User: The target is a 2Fe-2S ferredoxin-type domain-containing protein from Pentapetalae: VHRYLCTTATDSCNDKNEVEQTVSVTFVETDGTQKHAKVPVGTSMLEAALSNDIELEGACEGSCACSTCHLIVMDVDYYNKLLDPTDEENDMLDLAFGLTETSRLGCQIEAKPEIDGIRLALPGAT

The starting design is a 74-residue minibinder: SPEEARRARLMPRIVKAVKQLLAQGREEEAYRIDRQMLFKLYGEEMSEEEFDRFVRETFREIVREFEEERRRQQ

This is the structural model for those sequences.
Amino acid sequence: VHRYLCTTATDSCNDKNEVEQTVSVTFVETDGTQKHAKVPVGTSMLEAALSNDIELEGACEGSCACSTCHLIVMDVDYYNKLLDPTDEENDMLDLAFGLTETSRLGCQIEAKPEIDGIRLALPGAT
Amino acid sequence: SPEEARRARLMPRIVKAVKQLLAQGREEEAYRIDRQMLFKLYGEEMSEEEFDRFVRETFREIVREFEEERRRQQ
């Protein structure tokens, strides 16, 4: 929880991105549109979505205090590569609509090389 | 009861999220999200009319608390 906050604690937080590779992420919006993003390692999927104009709400700004950043990991193999959700995340996910077996909060998924190519769907596809 | 424990655990987090949205000036969104989360916790216990009143009353109280807290800050 606090690692994310530490990276934004000073005016020079943006200096921390200079050495990291990017990860390819595909967001699938509710209408089925696929948007591809290159996401710096260490960046949360919530931050990535907001930076790429994905319609993900993110009401609690990454504090794991709400369920508005709910994303569905489309491939179970990628879901299994993620760190296990904390009890805090699971409790908040229970308040989300559209839960699946591979649902996570976007603020809790950090880009890392192991998940290059991950595909994330927004809940509520119509 | 397990349901009462779940509500006690989650309500403070919901209130915090609503107040964060209020601080950003996103009152309509705060109301919608508050209603959505409260429905998951209480929606089956109440008629639709009772639930609507409950949400309005609790949201009004959260707004009051938010405004009081803002005045008390340095």
């Amino acid at each position: 929880v606090h690692r994310y906050l530490c990276t934004t604690a000073t005016d020079s937080c943006n200096d921390k991105n200079e050495v990291e590779q990017t990860v390819s992420v595909t967001f699938v919006e509710t209408d089925g549109t696929q948007k591809h993003a290159k996401v710096p390692v260490g960046t949360s999927m919530l931050e990535a979505a907001l930076s790429n104009d994905i319609e993900l709400e993110g009401a609690c700004e990454g504090s794991c205090a709400c369920s508005t950043c709910h994303l569905i990991v489309m491939d179970v193999d990628y879901y299994n590569k993620l760190l296990d959700p904390t009890d805090e995340e699971n409790d908040m996910l229970d308040l989300a609509f559209g839960l699946t077996e591979t649902s996570r909060l976007g603020c809790q998924i950090e880009a890392k090389p192991e998940i290059d190519g991950i595909r994330l769907a927004l809940p509520g596809a119509t | 009861s397990p349901e009462e424990a779940r509500r006690a655990r989650l309500m403070p987090r919901i209130v915090k999220a609503v107040k964060q949205l209020l601080a950003q000036g996103r009152e309509e969104e705060a109301y919608r999200i508050d209603r959505q989360m409260l429905f998951k916790l209480y929606g089956e216990e109440m008629s639709e009319e009772e639930f609507d009143r409950f949400v309005r009353e609790t949201f009004r109280e959260i707004v009051r608390e938010f405004e009081e807290e803002r005045r008390r800050q340095q």

Where do they meet?

Reply: Two binder helices cover a site made of target helix and loops. Binder Leu10, Ile14, Met37, Lys40 and Leu41 surround target Leu95, while binder Arg9 and Arg32 form salt bridges with target Asp91 and Glu57, respectively. All structures and binding outcomes here are computed, not measured.

User: Take that design as the current lead. What happens with the binder edits Arg9 to Lys, Gln24 to Lys, Glu29 to His and Gln36 to Trp?

Reply: This mutant ranks lower. In the lead, Arg9 pairs with target Asp91 and Gln36 rests against target Phe97, while Gln24 and Glu29 lie near target loop residues. The mutant has no reliable placement, so its contacts cannot show which edit is responsible.

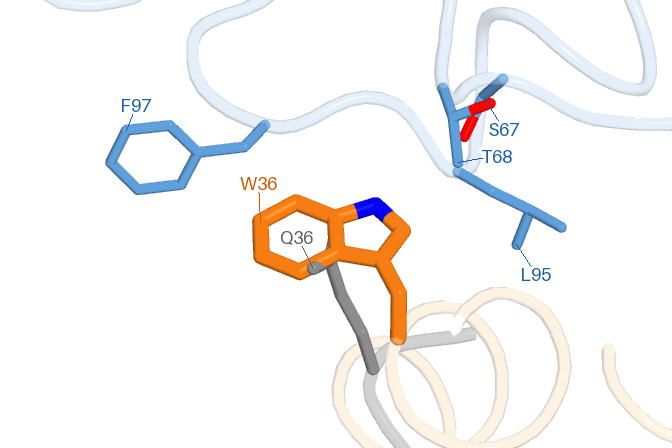
Gln36 to Trp, with the old side chain gray, the new one orange and target residues, including Leu95 and Phe97, blue. Throughout, dashed lines are the polar contacts of just the one model drawn; only those that persist from model to model count as bonds in the text.

User: Arg13 to Gln with Leu41 to Lys?

Reply: The pair is strongly disfavored by the calculation, and its position on the target is uncertain. Arg13 hydrogen-bonds to the backbone of target Cys64 and Glu88, and Leu41 touches target Leu95. Shortening the first or putting a charge at the second could each be costly.

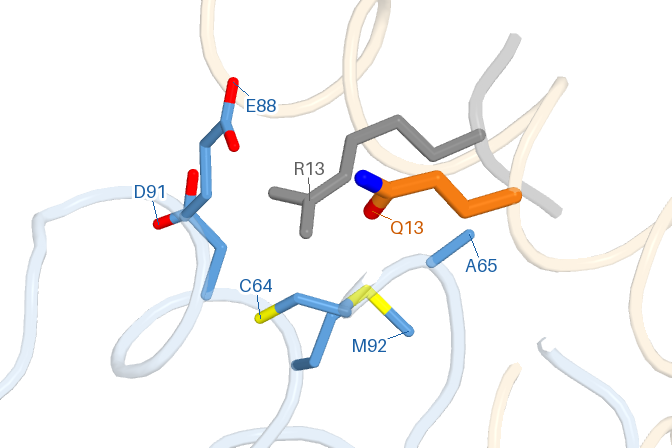
Arg13 to Gln near target Cys64, Glu88 and Met92.

User: And Arg13 to Lys alone?

Reply: It ranks about level, so the current lead stays. Lysine gives up arginine's backbone hydrogen bonds, but still lies against target Met92 and forms a salt bridge with target Asp91, apparently an even trade.

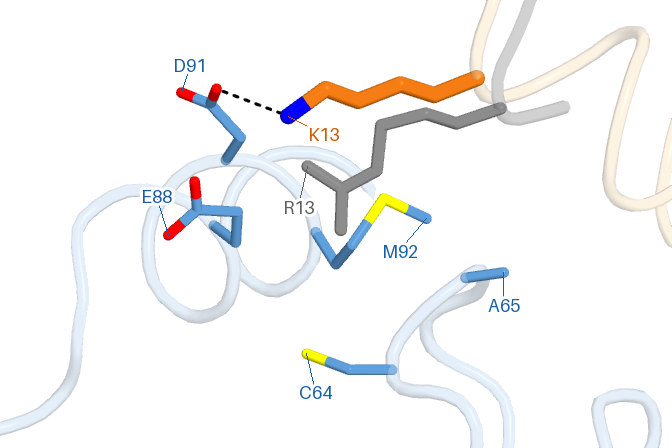
Arg13 to Lys beside target Glu88, Asp91 and Met92.

User: What about Glu29 to His with Lys40 to Leu?

Reply: This mutant underperforms badly in silico, with no dependable pose. Glu29 sits near the like charge of target Glu57, and Lys40 lies across target Leu95 and Phe97. Branched leucine may be a poor substitute for lysine's long, flexible chain, though the edits are not separated.

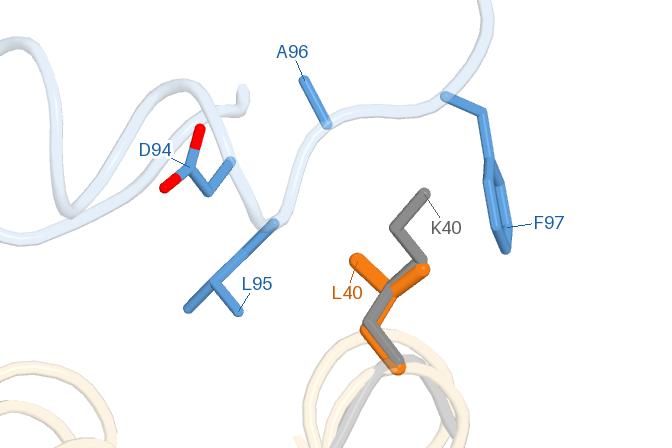
Lys40 to Leu, overlaid on the earlier design's pose, near target Leu95 and Phe97.

User: Arg9 to Met and Leu10 to Phe?

Reply: Together they rank far lower, and the binder cannot be placed with confidence. Methionine cannot keep Arg9's salt bridge to target Asp91, and phenylalanine may be too bulky for Leu10's spot against target Asp91 and Leu95. Either could explain the drop.

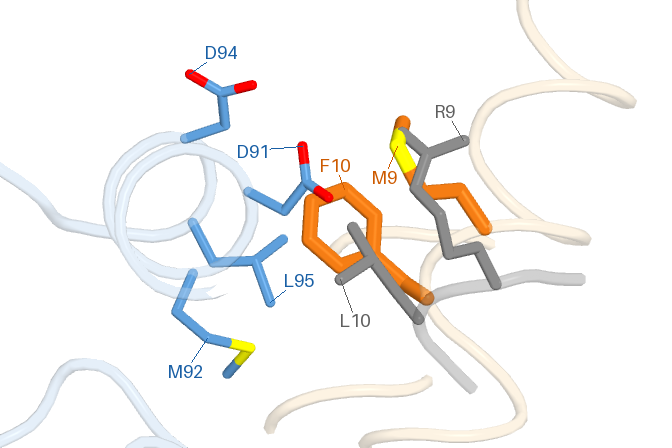
Arg9 to Met and Leu10 to Phe near target Asp91, Asp94 and Leu95.

User: How do Arg26 to Leu and Glu29 to Asn fare?

Reply: The ranking is essentially unchanged, and neither edit is kept. Arg26 only grazes the target, and neither replacement makes a lasting contact. The like-charge pairing with target Glu57 disappears, but so does binder Arg13's hydrogen bond to target Cys64, so the effects may offset each other.

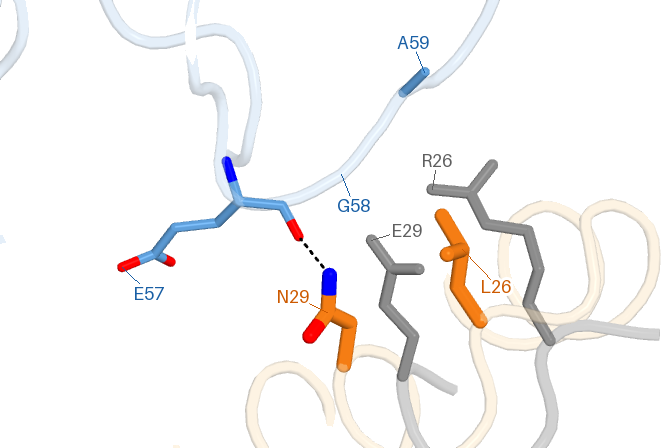
Arg26 to Leu and Glu29 to Asn by target Glu57 and Ala59.

User: What of Arg13 to Lys, Ile14 to Val, Ala17 to Ser and Arg26 to Lys?

Reply: This mutant ranks higher and becomes the current lead. Where Ala17 simply touches target Ala65, serine hydrogen-bonds to that residue's backbone and meets target Cys66. Val14 keeps the contact with target Leu95, Lys13 lies against target Asp91 and Met92, and Lys26 has no stable partner. The serine hydroxyl is a plausible contributor, but no mutant isolates it.

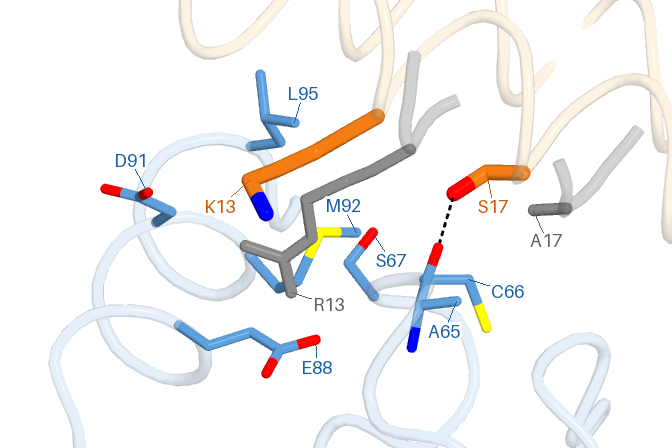
Arg13 to Lys and Ala17 to Ser with target Ala65, Cys66, Asp91 and Met92.

User: On that lead, what does Leu41 to Phe do?

Reply: It ranks far lower. Leucine nestles against target Leu95, whereas the phenylalanine mutant has no trustworthy pose. Both side chains are hydrophobic, which suggests that size and shape matter here too.

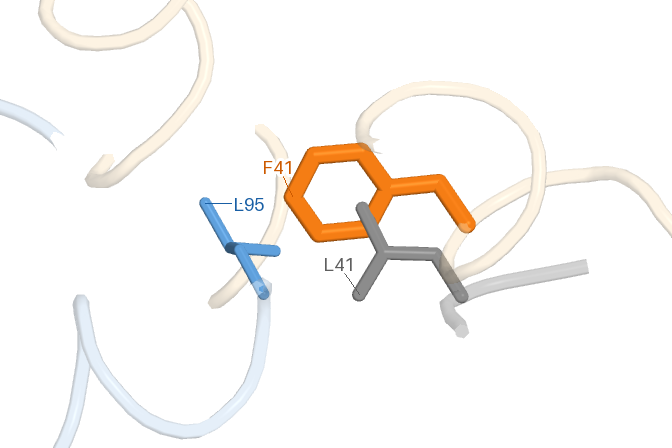
Leu41 to Phe beside target Leu95.

User: Glu29 to Arg with Gln36 to Ile?

Reply: The calculation disfavors the pair. Glu29 has no steady partner in this lead, and arginine only brushes target Glu57. Gln36 skims target Phe97, and isoleucine skims both that residue and target Leu95. Such faint contacts do not explain the decline.

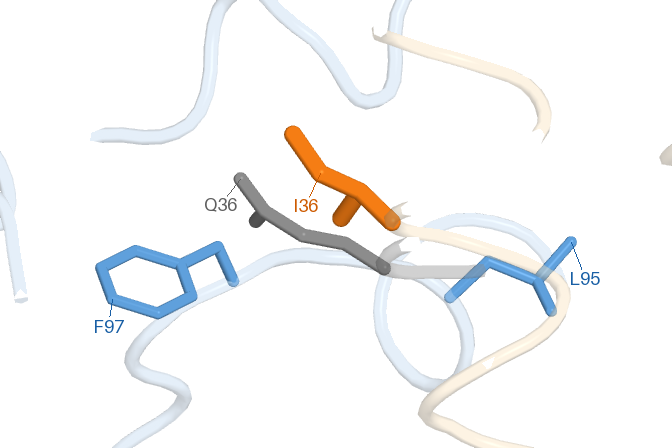
Gln36 to Ile near target Leu95 and Phe97.

User: Val14 to Asn and Lys16 to His?

Reply: They underperform by a wide margin in silico, leaving no reliable pose. Val14 touches target Leu95 and Lys16 touches target Ala65. A polar amide probably suits the hydrophobic cluster poorly, although histidine may share the blame.

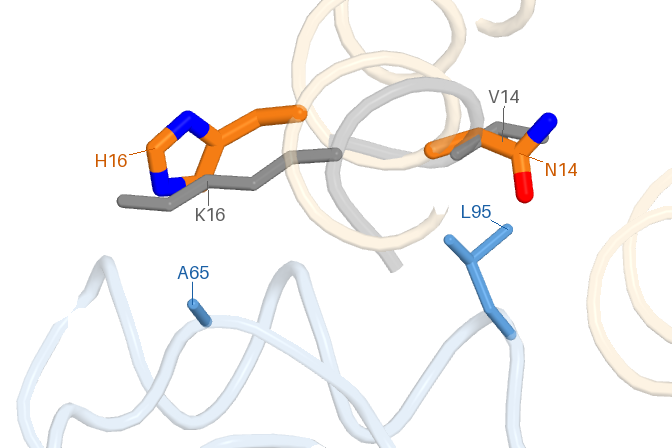
Val14 to Asn and Lys16 to His with target Ala65 and Leu95.

User: What about Lys16 to Arg?

Reply: It is favored by the calculation and joins the current lead. Lysine's contact with target Ala65 gives way to a salt bridge with target Glu88. The charge is the same, so the gain likely comes from arginine's longer reach and broad guanidinium group, which pairs well with a carboxylate.

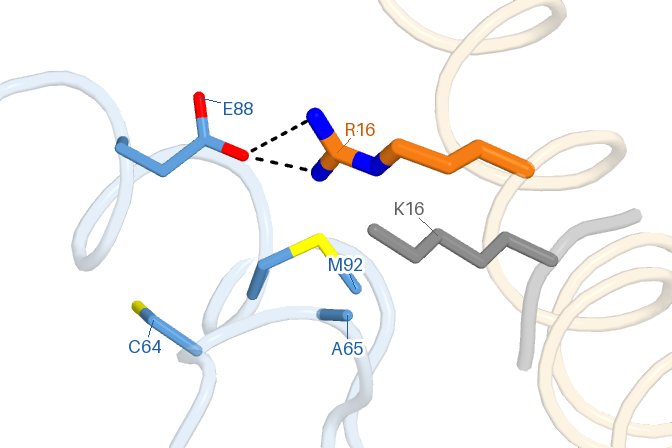
Lys16 to Arg near target Ala65 and Glu88.

User: Gln20 to Val with Phe39 to Met?

Reply: This mutant outperforms the current lead in silico and replaces it. Gln20 hardly reaches target Ser63 and Ala65, while valine settles against that alanine, a sensible nonpolar match. Met39 keeps phenylalanine's contact with target Phe97. Elsewhere, binder Arg6, Arg9 and Leu10 gain contacts with target Asp94, and binder Gln24 loses a hydrogen bond to target Ala59. The credit cannot be divided between the edits.

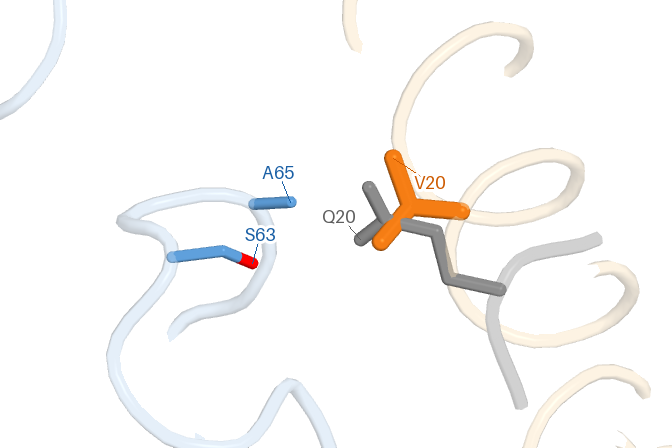
Gln20 to Val beside target Ser63 and Ala65.

User: How about Val14 to Ile, Arg16 to Trp, Ser17 to Phe and Arg32 to Thr?

Reply: The set ranks far lower and has no convincing placement. It removes the side chains that form salt bridges with target Glu88 and Glu57, along with the hydroxyl that bonds to target Ala65. The new rings may also crowd the target loop. Isoleucine at 14, present in the starting design, seems the least likely culprit.

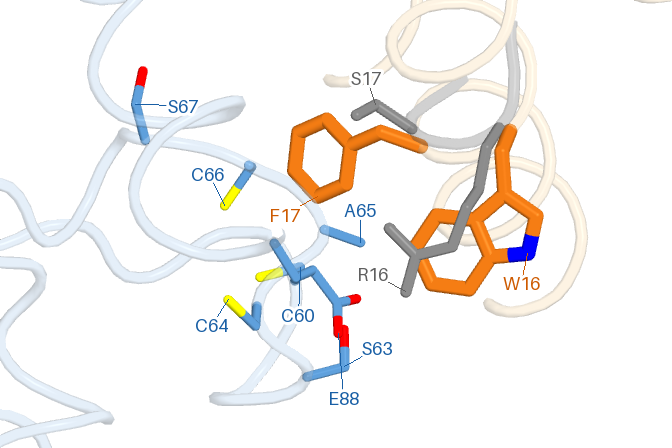
Arg16 to Trp and Ser17 to Phe, overlaid on the earlier design's pose, near target Ala65, Cys66 and Glu88.

User: Met37 to Leu?

Reply: It is heavily disfavored by the calculation. Both residues contact target Leu95, but binder Ile33 shifts from target Thr68 to target Ala59, and binder Lys13 leaves target Met92. Methionine's unbranched chain may allow a fit that leucine disturbs, even with the local contact preserved.

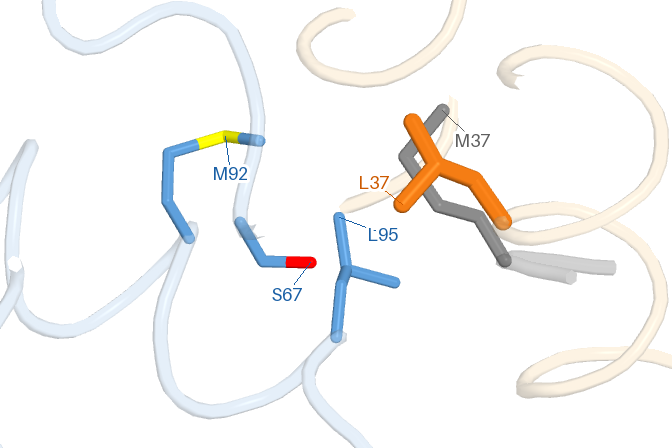
Met37 to Leu with target Ser67, Met92 and Leu95.

User: What does Arg9 to Pro do?

Reply: It ranks much lower. Arginine forms salt bridges with target Asp91 and Asp94, while proline has no lasting contact, and binder Arg6 loses its hydrogen bond to target Asp94. Lacking a backbone NH, proline may also distort the first helix.

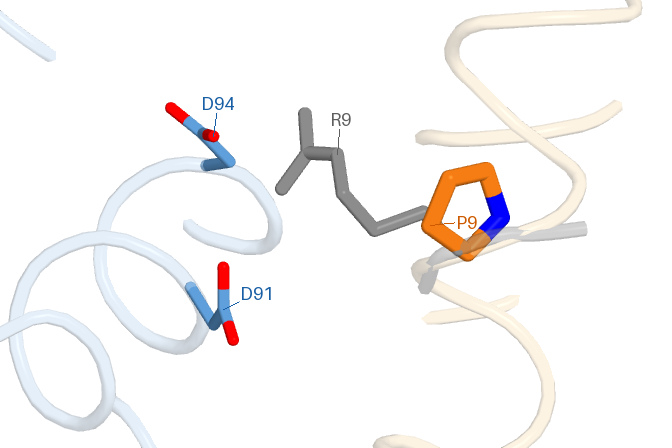
Arg9 to Pro beside target Asp91 and Asp94.

User: And Glu29 to Arg by itself?

Reply: It underperforms sharply in silico. Glutamate only grazes target Glu57, and arginine rests on target Ala59 instead of forming a salt bridge. Binder Lys13 and Ser17 gain contacts, but binder Arg6, Arg9 and Leu10 lose theirs with target Asp94. The cost may therefore arise far from the edit.

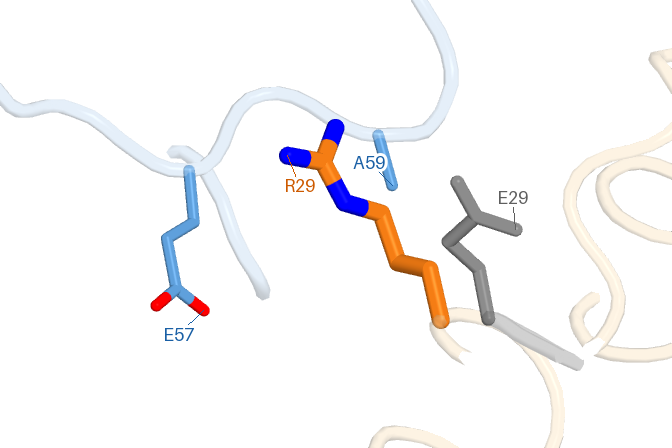
Glu29 to Arg near target Glu57 and Ala59.

User: Lys40 to Tyr?

Reply: The calculation strongly disfavors it. Lysine runs along target Leu95, Ala96 and Phe97 and hydrogen-bonds to the alanine's backbone. Tyrosine makes only glancing contacts, and binder Arg6, Lys13 and Gln24 lose interactions too. A rigid ring apparently cannot replace a flexible chain tipped with an amine.

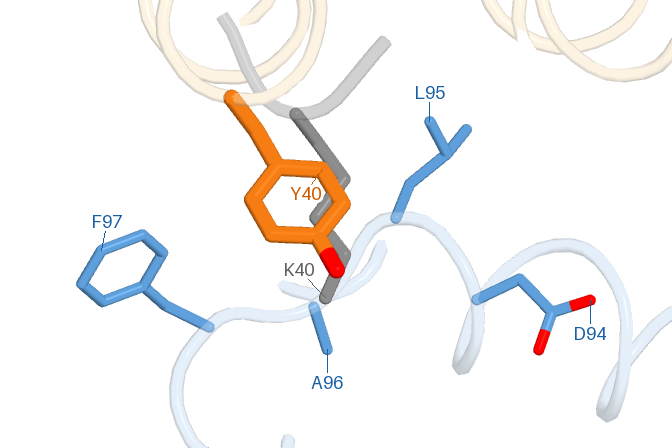
Lys40 to Tyr with target Leu95, Ala96 and Phe97.

User: What about Ser17 to Ile, Leu21 to Phe, Gln24 to Lys and Lys26 to Val?

Reply: This mutant ranks far lower. Ser17, Gln24 and Lys26 hydrogen-bond to the backbone of target Ala65, Cys60 and Ala59, respectively, and those bonds vanish. Ile17 meets target Cys66 and Met92, position 21 moves from target Ala59 and Cys60 to target Glu57 and Thr68, and Val26 has no steady partner. Contacts with target Asp94 also go. New interactions, including a salt bridge from Lys24 to target Glu57, seem not to compensate.

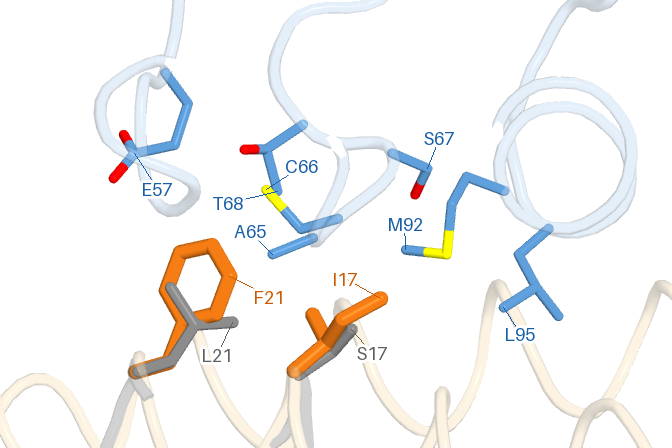
Ser17 to Ile and Leu21 to Phe, with the old binder overlaid on the new pose, near target Glu57, Cys66, Thr68 and Met92.

User: Which design is best overall?

Reply: The current lead, which carries Arg13 to Lys, Ile14 to Val, Lys16 to Arg, Ala17 to Ser, Gln20 to Val, Arg26 to Lys and Phe39 to Met. It ranks far higher than the start, and its interface is predicted with confidence.

Its sequence is: SPEEARRARLMPKVVRSVKVLLAQGKEEEAYRIDRQMLMKLYGEEMSEEEFDRFVRETFREIVREFEEERRRQQ

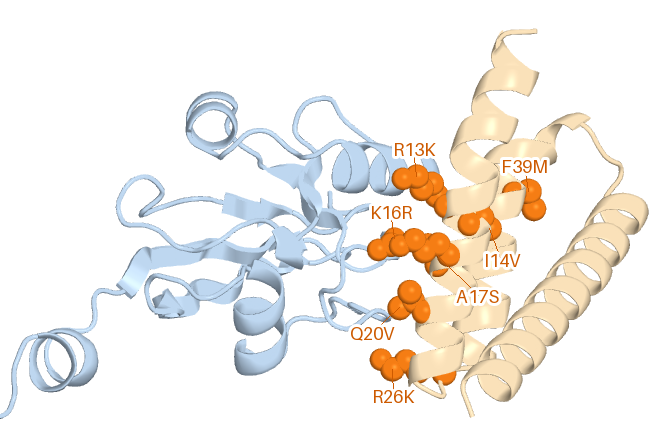
The whole final complex, with the target pale blue, the binder pale orange and side chains that differ from the start as orange spheres.

User: What does this target want from a binder?

Reply: The predictions favor a close-fitting aliphatic cluster around target Leu95, made of binder Leu10, Val14, Met37 and Leu41. Beside it, binder Lys40 supplies both packing and a backbone hydrogen bond, and binder Met39 meets target Phe97.

They also favor long, positive side chains facing the target's acids: binder Arg9 at Asp91 and Asp94, binder Lys13 at Asp91, binder Arg16 at Glu88 and binder Arg32 at Glu57. Along the target loop from Ala59 to Ala65, the best design offers hydrogen bonds from Ser17, Gln24 and Lys26 and nonpolar contact from Val20 and Leu21, though none of these is tested alone.

The clearest things to avoid are Pro at binder position 9, Arg at 29, Leu at 37, Tyr at 40 and Phe at 41, each strongly disfavored by itself. Combined edits also caution, less certainly, against a polar residue at 14 and bulk at 10 or 17. Matching charge or hydrophobicity seems insufficient for predicted binding unless the side chain's reach and shape also fit.